# Fitting a nanobody to nitrate reductase

The surface this nanobody covers combines short helices, strands and loops, with exposed hydrophobic side chains lying among charged ones. It belongs to a nitrate reductase from Pseudomonadota, and the sequence may be just one domain of that protein.

Target sequence: MLKTTSRNAGKIEAVRQIKDWTRERFGLDDEVPVMVAEVACGLPGCPPIETIVTFWTAPETRHAFKAFKPATDVTVDDLPPSWMKNAIISDRDDLSCC

Starting nanobody: EVQLVESGGGLVQAGDSLRLSCTASGRLSSNYAVAWFRQAPGKEREFVSVIFLGNGRTDYADSVRGRFSISADSAKNTVYLQMNSLKPEDTAVYYCAVSGVFRSGGGYYFKKEPHWGQGTQVTVSS

The two are predicted to dock like this:
Amino acid sequence: MLKTTSRNAGKIEAVRQIKDWTRERFGLDDEVPVMVAEVACGLPGCPPIETIVTFWTAPETRHAFKAFKPATDVTVDDLPPSWMKNAIISDRDDLSCC
Amino acid sequence: EVQLVESGGGLVQAGDSLRLSCTASGRLSSNYAVAWFRQAPGKEREFVSVIFLGNGRTDYADSVRGRFSISADSAKNTVYLQMNSLKPEDTAVYYCAVSGVFRSGGGYYFKKEPHWGQGTQVTVSS
């Protein structure tokens, strides 16, 4: 059965899709680094997996947003609207959840 | 819950200025983004300007950049939109909206559904 291999391929494809959506939503060229990561959370009342998306429009300008779901469940509607681009600037690289 | 009241709209001539106010019934916390949108008859509601109360950053639609200015007075729970060099194309109902922008670890999450005011009419005659 290929479900485990399909599960990994599904996550890889979901990560690629989220990167593509993020570049399109915020007008990012190919040179802008975009990272997508899942963060595990064991806290009560929080989803067990969160997805964080990070991109750098300049060396000191880190943008980051979260969806409270695994990457495979993220849809284009989970992304912030384009007018929020400057709301999500953070110099903290903290992987704490929820 | 936060209630928003827009004011300052009216009828003006092209080239005039107006200042719109958006006053909140509750405290505007640093977790809020406060935005102005506008809707002309037969058109979809469009973004005009936003201020992020947590970091003070602002942004503008290209059609208003350089003419409009957004600011906040936290003591008065009020966000202002200063509109200079008004054009007939700026004629619309202007809406104030509040959305949560919440810090979580090294990133932010957003409440997708903003809370909207009732709107104020701006009419710019040629």

All structures and binding effects here are computed estimates, untested by experiment. Numbering runs sequentially along each chain rather than following an antibody scheme, and residues belong to the nanobody unless marked as the target's. Each design mutates the baseline, meaning the best sequence so far.

## Design 1

Problem: Do R57V in CDR2 and Y108I in CDR3 hurt predicted binding?

Solution: Yes, badly. R57 rests against target I89, whereas the shorter valine finds no lasting contact. I108 retains tyrosine's backbone hydrogen bonds to target A64 and K66 and its packing against target I88. Lost reach at 57 may matter, but neither mutation is tested alone.

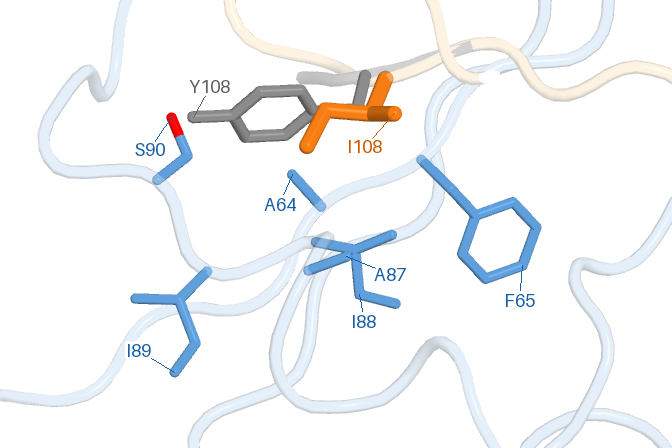
Y108I near target A64 and I88, with the old side chain gray, the new one orange and target residues blue. The close-ups each come from a single predicted structure, whose polar contacts are dashed; the discussion ignores those that don't recur across predictions.

## Design 2

Problem: Assume A35L, T58Y and G105Q are introduced, one in each CDR. Is binding predicted to drop?

Solution: Yes, sharply. L35 meets target W83 as alanine does, and position 58 stays out of contact. Q105 turns glycine's slight touch on target D94 and S96 into packing, but neighbouring S104 loses its backbone hydrogen bond to target K66. The loop may need glycine's flexibility here.

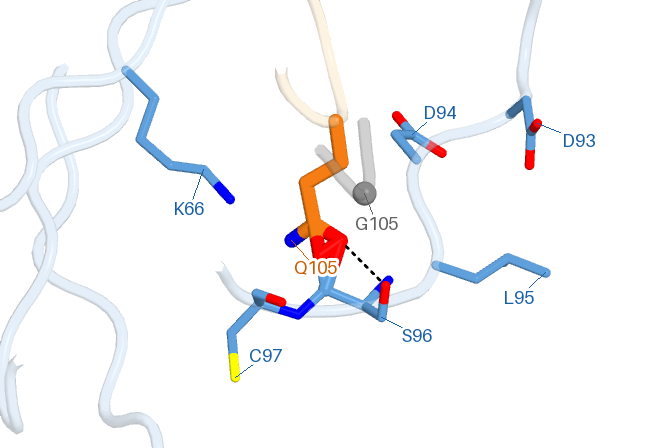
G105Q beside target K66, D94 and S96.

## Design 3

Problem: Does the R57M, G105P variant represent an improvement in predicted binding?

Solution: No, a regression. Methionine shifts position 57 from target I89 to target N86 and A87. P105 lies against target D94, S96 and C97 and gains a backbone hydrogen bond to target K66, while S104 loses its own. Rigid proline may distort the loop despite the added contact.

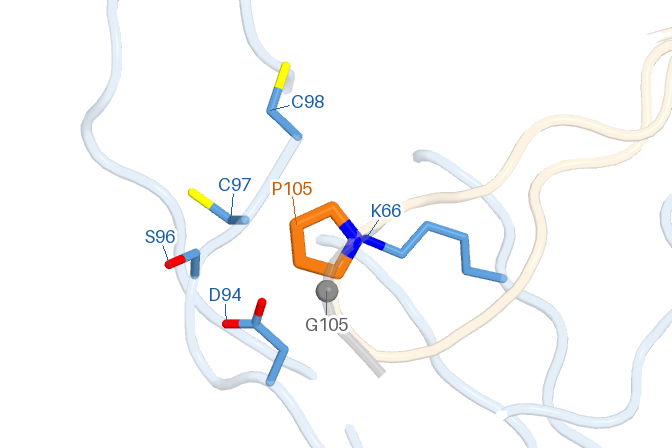
G105P among target K66, D94, S96 and C97.

## Design 4

Problem: If S104K and F110Y were adopted in CDR3, would they be worth keeping?

Solution: No, predicted binding declines. K104 keeps the backbone bond to target K66 and packs nearby, but gives up serine's other hydrogen bonds, to target K66 and C98. Y110 extends phenylalanine's contact with target P80 to target L79, P81 and M84, and hydrogen-bonds to the target's L79 backbone. The losses at 104 plausibly outweigh those gains.

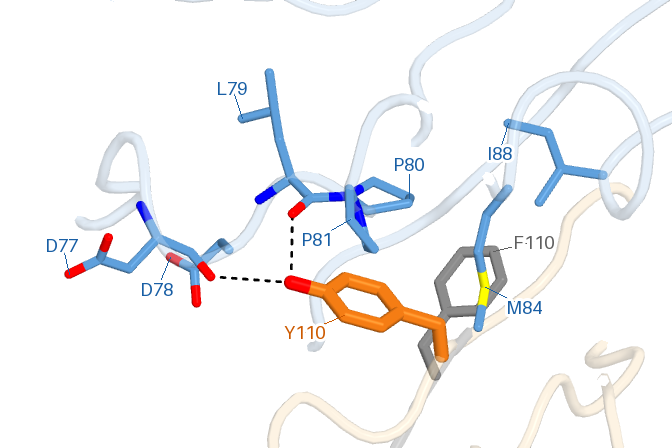
F110Y beside target L79, P80, P81 and M84.

## Design 5

Problem: Would F110W and P114F, both in CDR3, likely compromise the nanobody's hold?

Solution: Unlikely; the hold is predicted to tighten. Where F110 meets only target P80, tryptophan spans target L79, P80, P81 and M84. F114 reaches target W83 from a position with no previous stable contact. Broad rings suit this hydrophobic patch, so either mutation could contribute, and both enter the baseline.

A33 loses contact with target M84, as in every earlier design, so that loss alone does not explain their decline.

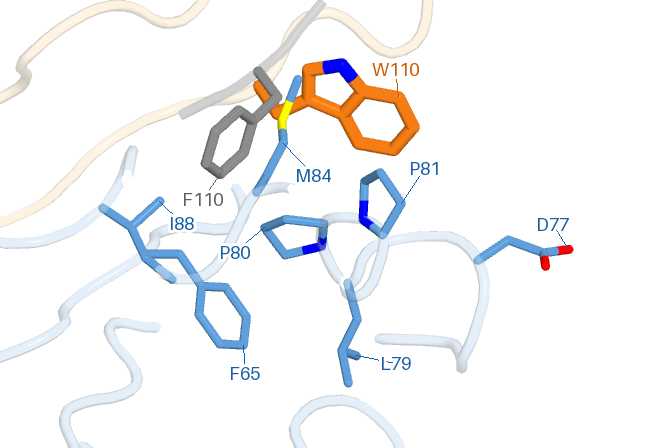
F110W beside target L79, P80, P81 and M84.

## Design 6

Problem: Do the CDR3 mutations G107V and K112G hurt modelled binding?

Solution: Yes, severely. Valine presses against target A64, F65 and K66, a strand that glycine only grazes, and G106 loses its hydrogen bond to target R62. Removing the lysine also removes a salt bridge to target D78. Crowding and lost charge pairing are both plausible causes.

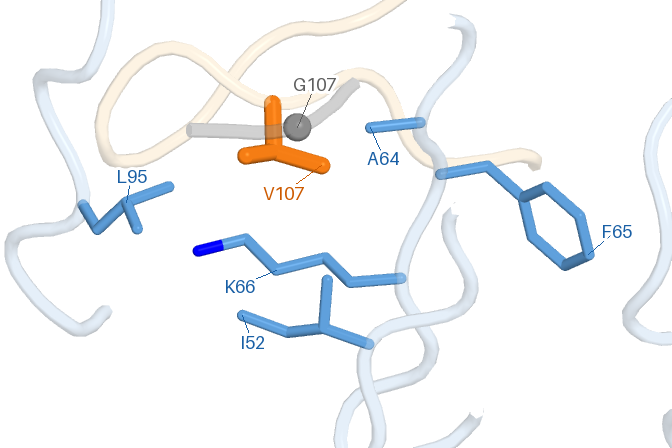
G107V next to target A64, F65 and K66.

## Design 7

Problem: Suppose N55D and T58R in CDR2 accompany Y108F. Is binding predicted to fall?

Solution: Yes, it is predicted to fall. Positions 55 and 58 lose their faint contacts around target N86, and R57 stops packing against that residue. F108 preserves the backbone bonds and the contact with target I88, but loses target S90. Tyrosine's hydroxyl may help, though the CDR2 changes could equally be responsible.

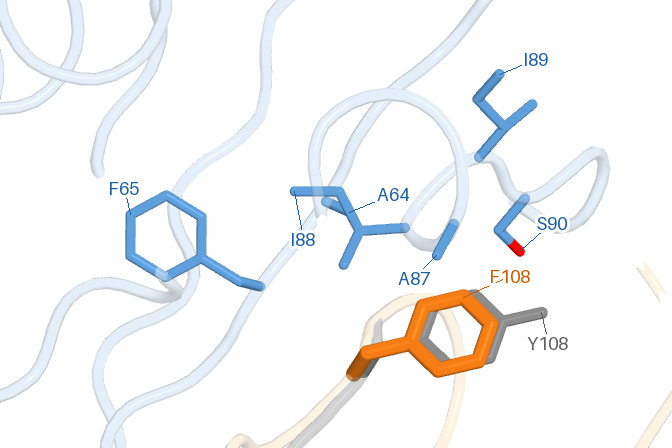
Y108F near target A64, I88 and S90.

## Design 8

Problem: Is the S104T, G107R variant an improvement in computed binding?

Solution: No, a large regression, and the nanobody cannot be placed reliably. In the baseline, S104 hydrogen-bonds to target K66 and C98, while G107 lies close to target I52, A64 and F65. Threonine's branch or arginine's bulk might disrupt this fit, but their contacts are unknown.

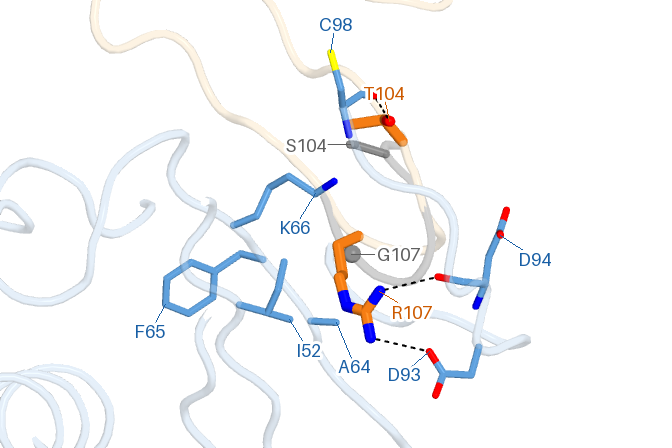
G107R and S104T with target I52, A64, K66 and C98.

## Design 9

Problem: Would T58S, V101P and G106D be worth keeping for binding purposes?

Solution: No, predicted binding declines steeply, leaving no dependable model of the complex. In the baseline, T58 hardly participates, V101 touches target M84, and the G106 backbone bonds to target R62 and D94. Aspartate might be repelled by target D94, and proline could bend CDR3 unfavourably.

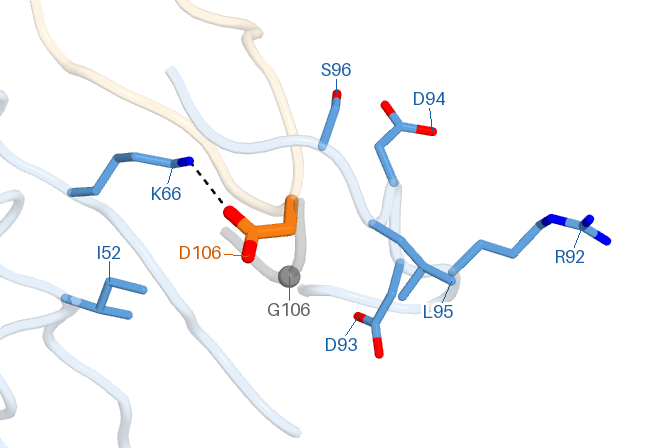
G106D with target R92, D93 and D94.

## Design 10

Problem: Would A35I, V50P and K112Y likely loosen the hold on the target?

Solution: Yes, the predicted hold weakens greatly, and the binding position becomes uncertain. A35 in CDR1 and V50 in CDR2 normally cradle target W83, an arrangement that extra bulk or a proline could deform. Tyrosine also lacks the charge that pairs K112 with target D78.

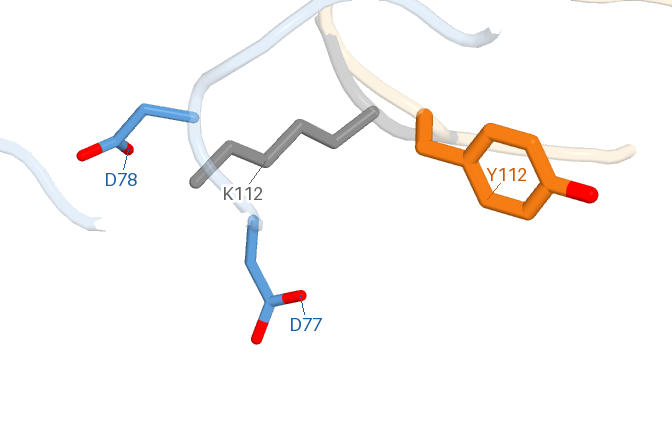
K112Y with target D77 and D78.

## Design 11

Problem: Do S99V, G106A and Y108D in CDR3 harm predicted binding?

Solution: Yes, greatly, and no trustworthy arrangement emerges. Baseline S99 only brushes target M84, but G106 and Y108 both make backbone bonds across the interface. Alanine may restrict the turn, and charged aspartate is probably a poor substitute for a ring against target I88.

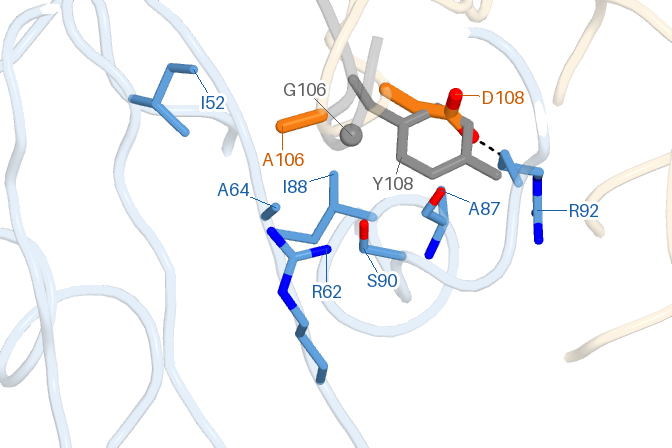
Y108D and G106A with target R62, A64 and I88.

## Design 12

Problem: Assume G105R, G106I and G107W are introduced. Is binding expected to drop?

Solution: Yes, a steep drop is predicted, with no reliable placement. These glycines carry CDR3 close to target R62, A64 and D94. Glycine needs little room and permits unusual backbone angles, so three bulky replacements probably cannot follow the same path.

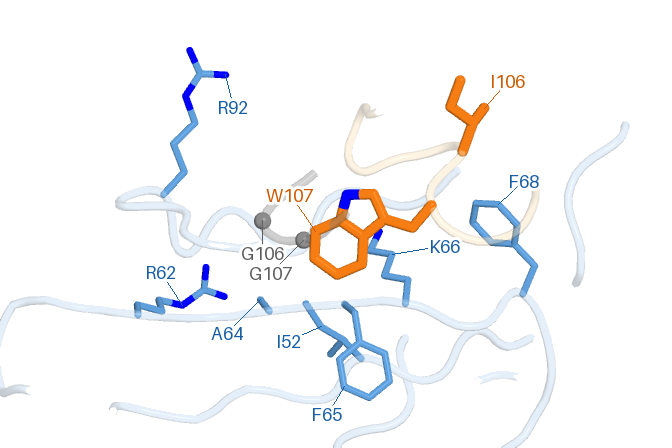
G106I and G107W overlaid on the baseline pose, near target I52, R62 and A64.

## Design 13

Problem: Do F52V and D59A in CDR2 represent a gain in predicted binding?

Solution: No, a major setback. F52 covers target M84, N86 and A87, whereas valine merely skims target A87. A59 packs against target N86 and A87, where aspartate makes little contact, but R57 loses target N86. The new packing seems too little to replace the ring.

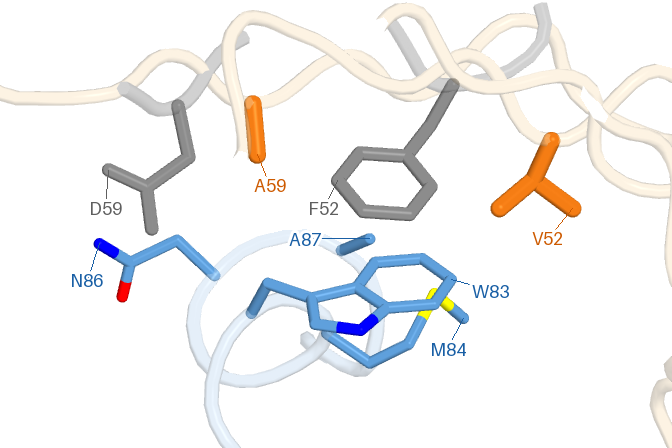
F52V and D59A beside target M84, N86 and A87.

## Design 14

Problem: If D59N, Y108E and W110I were adopted, would they merit keeping?

Solution: No, predicted binding falls heavily, and the new contacts cannot be assigned. D59 is peripheral in the baseline, so suspicion falls on the two lost rings. Glutamate would bring charge toward hydrophobic target I88, and isoleucine would likely cover less of the target's L79 to M84 patch.

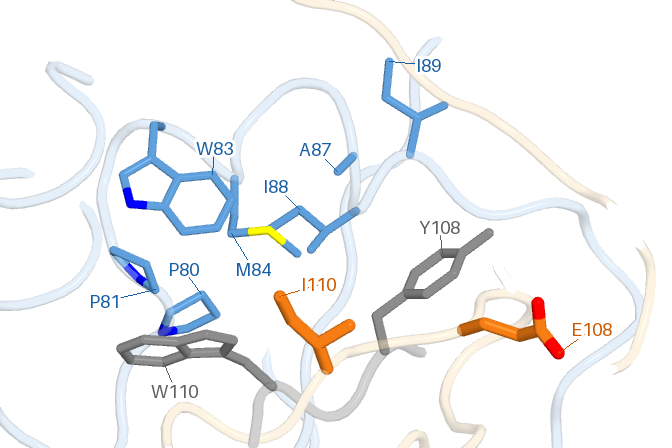
W110I and Y108E with target P80, P81, M84 and I88.

## Design 15

Problem: Would D59Y and W110M likely compromise the nanobody's grip?

Solution: Yes, the modelled grip is much weaker, with no convincing docked position. Methionine is hydrophobic but lacks the flat face that tryptophan offers target P80 and P81. Tyrosine might also crowd target N86, which D59 only grazes.

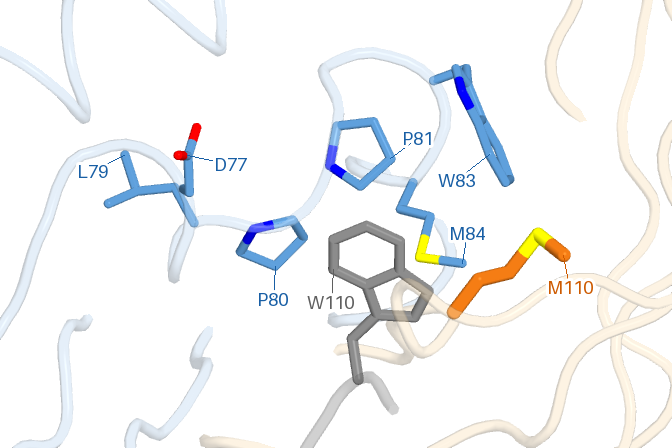
W110M overlaid on the baseline pose, near target L79, P80, P81 and M84.

## Design 16

Problem: Do S99T, V101I and K111S in CDR3 hurt predicted binding?

Solution: No, they help, and all three join the baseline. With its extra methyl group, T99 packs against target M84, which serine scarcely reaches. I101 trades valine's packing there for light touches on target M84, A87 and I88. Position 111 has no stable contact before or after, and Y108 loses target S90. T99 is a plausible contributor, but the contacts do not fully explain the gain.

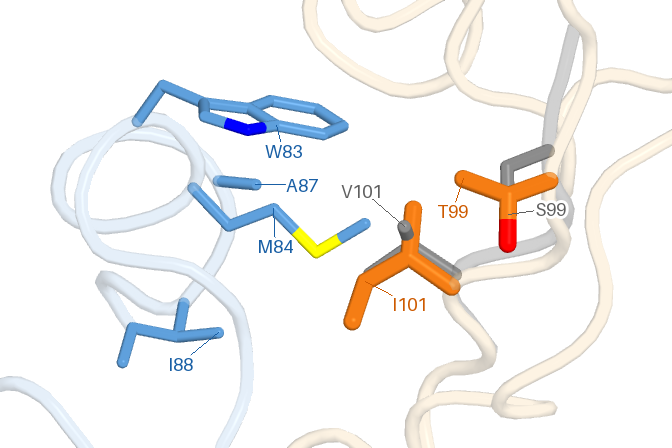
V101I and S99T near target M84, A87 and I88.

## Design 17

Problem: Suppose CDR3 receives R103S and G107L. Is binding predicted to drop?

Solution: Yes, by a wide margin. Serine removes a possible repulsion from target R92 but sacrifices arginine's hydrogen bond to target S90. Leucine packs against target I52, A64 and K66, while G106 loses its bonds to target R62 and D94. As with valine, a side chain at 107 seems to displace its neighbour. A new bond from D59 to target N86 does not compensate.

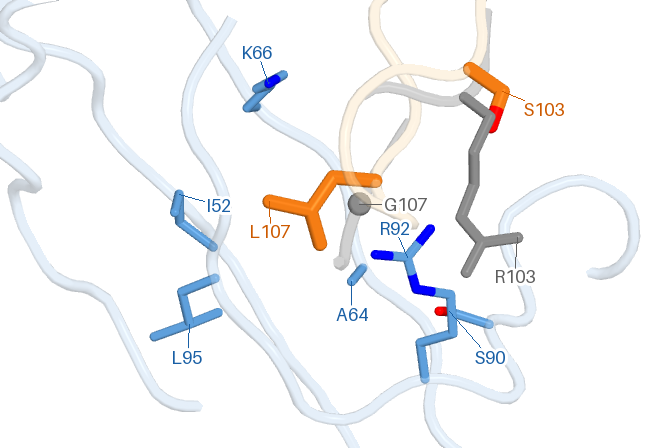
G107L and R103S near target I52, A64, K66, S90 and R92.

## Design 18

Problem: Does the Y108E, K112F variant improve computed binding?

Solution: No, it is a severe regression, and the complex is too uncertain to interpret. Judging from the baseline, glutamate would replace a ring against target I88 with a charge. Phenylalanine would relieve the like-charge approach of K112 to target K69, but forfeit the salt bridge to target D78.

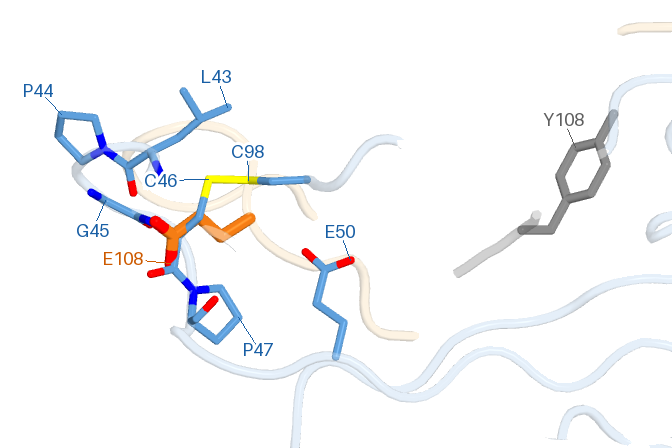
Y108E overlaid on the baseline pose, with target L43, P44, C46, P47 and E50 drawn.

## Design 19

Problem: Would F52W, G106W and W110K be worth adopting for binding purposes?

Solution: No, predicted binding is far poorer, with no credible placement. Tryptophan may overfill the space F52 occupies by target M84 and A87, or the G106 turn by target R62 and D94. Lysine would bring charge to the hydrophobic patch beneath W110.

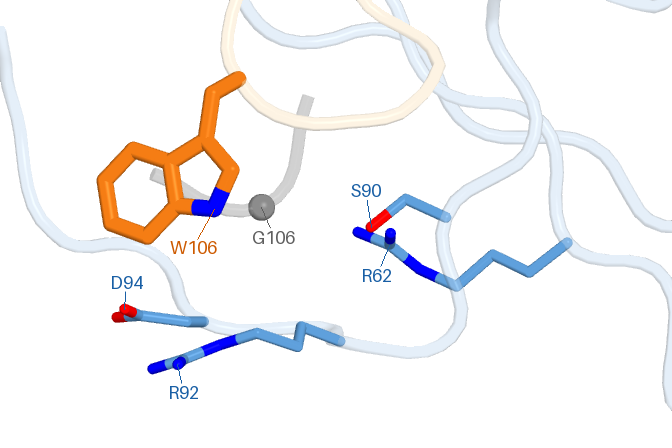
G106W overlaid on the baseline pose, near target R62, S90, R92 and D94.

## What this target wants

The best design is design 16, which carries S99T, V101I, F110W, K111S and P114F. It is predicted to bind far better than the starting nanobody, and its interface is modelled with confidence.

Final sequence: EVQLVESGGGLVQAGDSLRLSCTASGRLSSNYAVAWFRQAPGKEREFVSVIFLGNGRTDYADSVRGRFSISADSAKNTVYLQMNSLKPEDTAVYYCAVTGIFRSGGGYYWSKEFHWGQGTQVTVSS

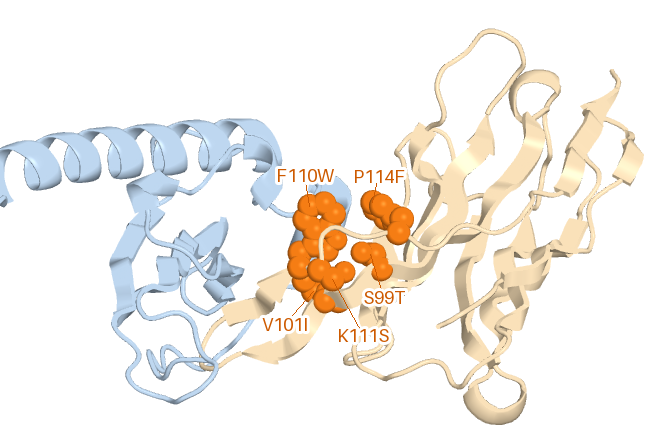
The final complex, with the target pale blue, the nanobody pale orange and side chains that differ from the start as orange spheres.

The predictions favour broad, largely aromatic coverage of the target's hydrophobic patch. A35, F37, F47, V50 and F114 surround target W83, while W110 spans target L79, P80, P81 and M84. Aromatic F52 and small, branched T99 also meet target M84.

They also favour a CDR3 backbone that lies close to the target. Small, polar S104 bonds to target K66, and glycines at 105 to 107 appear to let G106 reach target R62 and D94. Y108 pairs its backbone with target A64 and K66 and rests against target I88, while Y109 covers target F68. Long, positive side chains complete the interface: R57 lies on target N86 and I89, R103 bonds to target S90, and K112 pairs with target D78.

Because mutations always come in groups, these individual preferences are inferences. With that caution, the predictions argue against filling the glycine turn, replacing the rings at 52, 108 or 110 with aliphatic or charged side chains, and removing the charge at 112. They favour extra packing that leaves the existing backbone hydrogen bonds intact.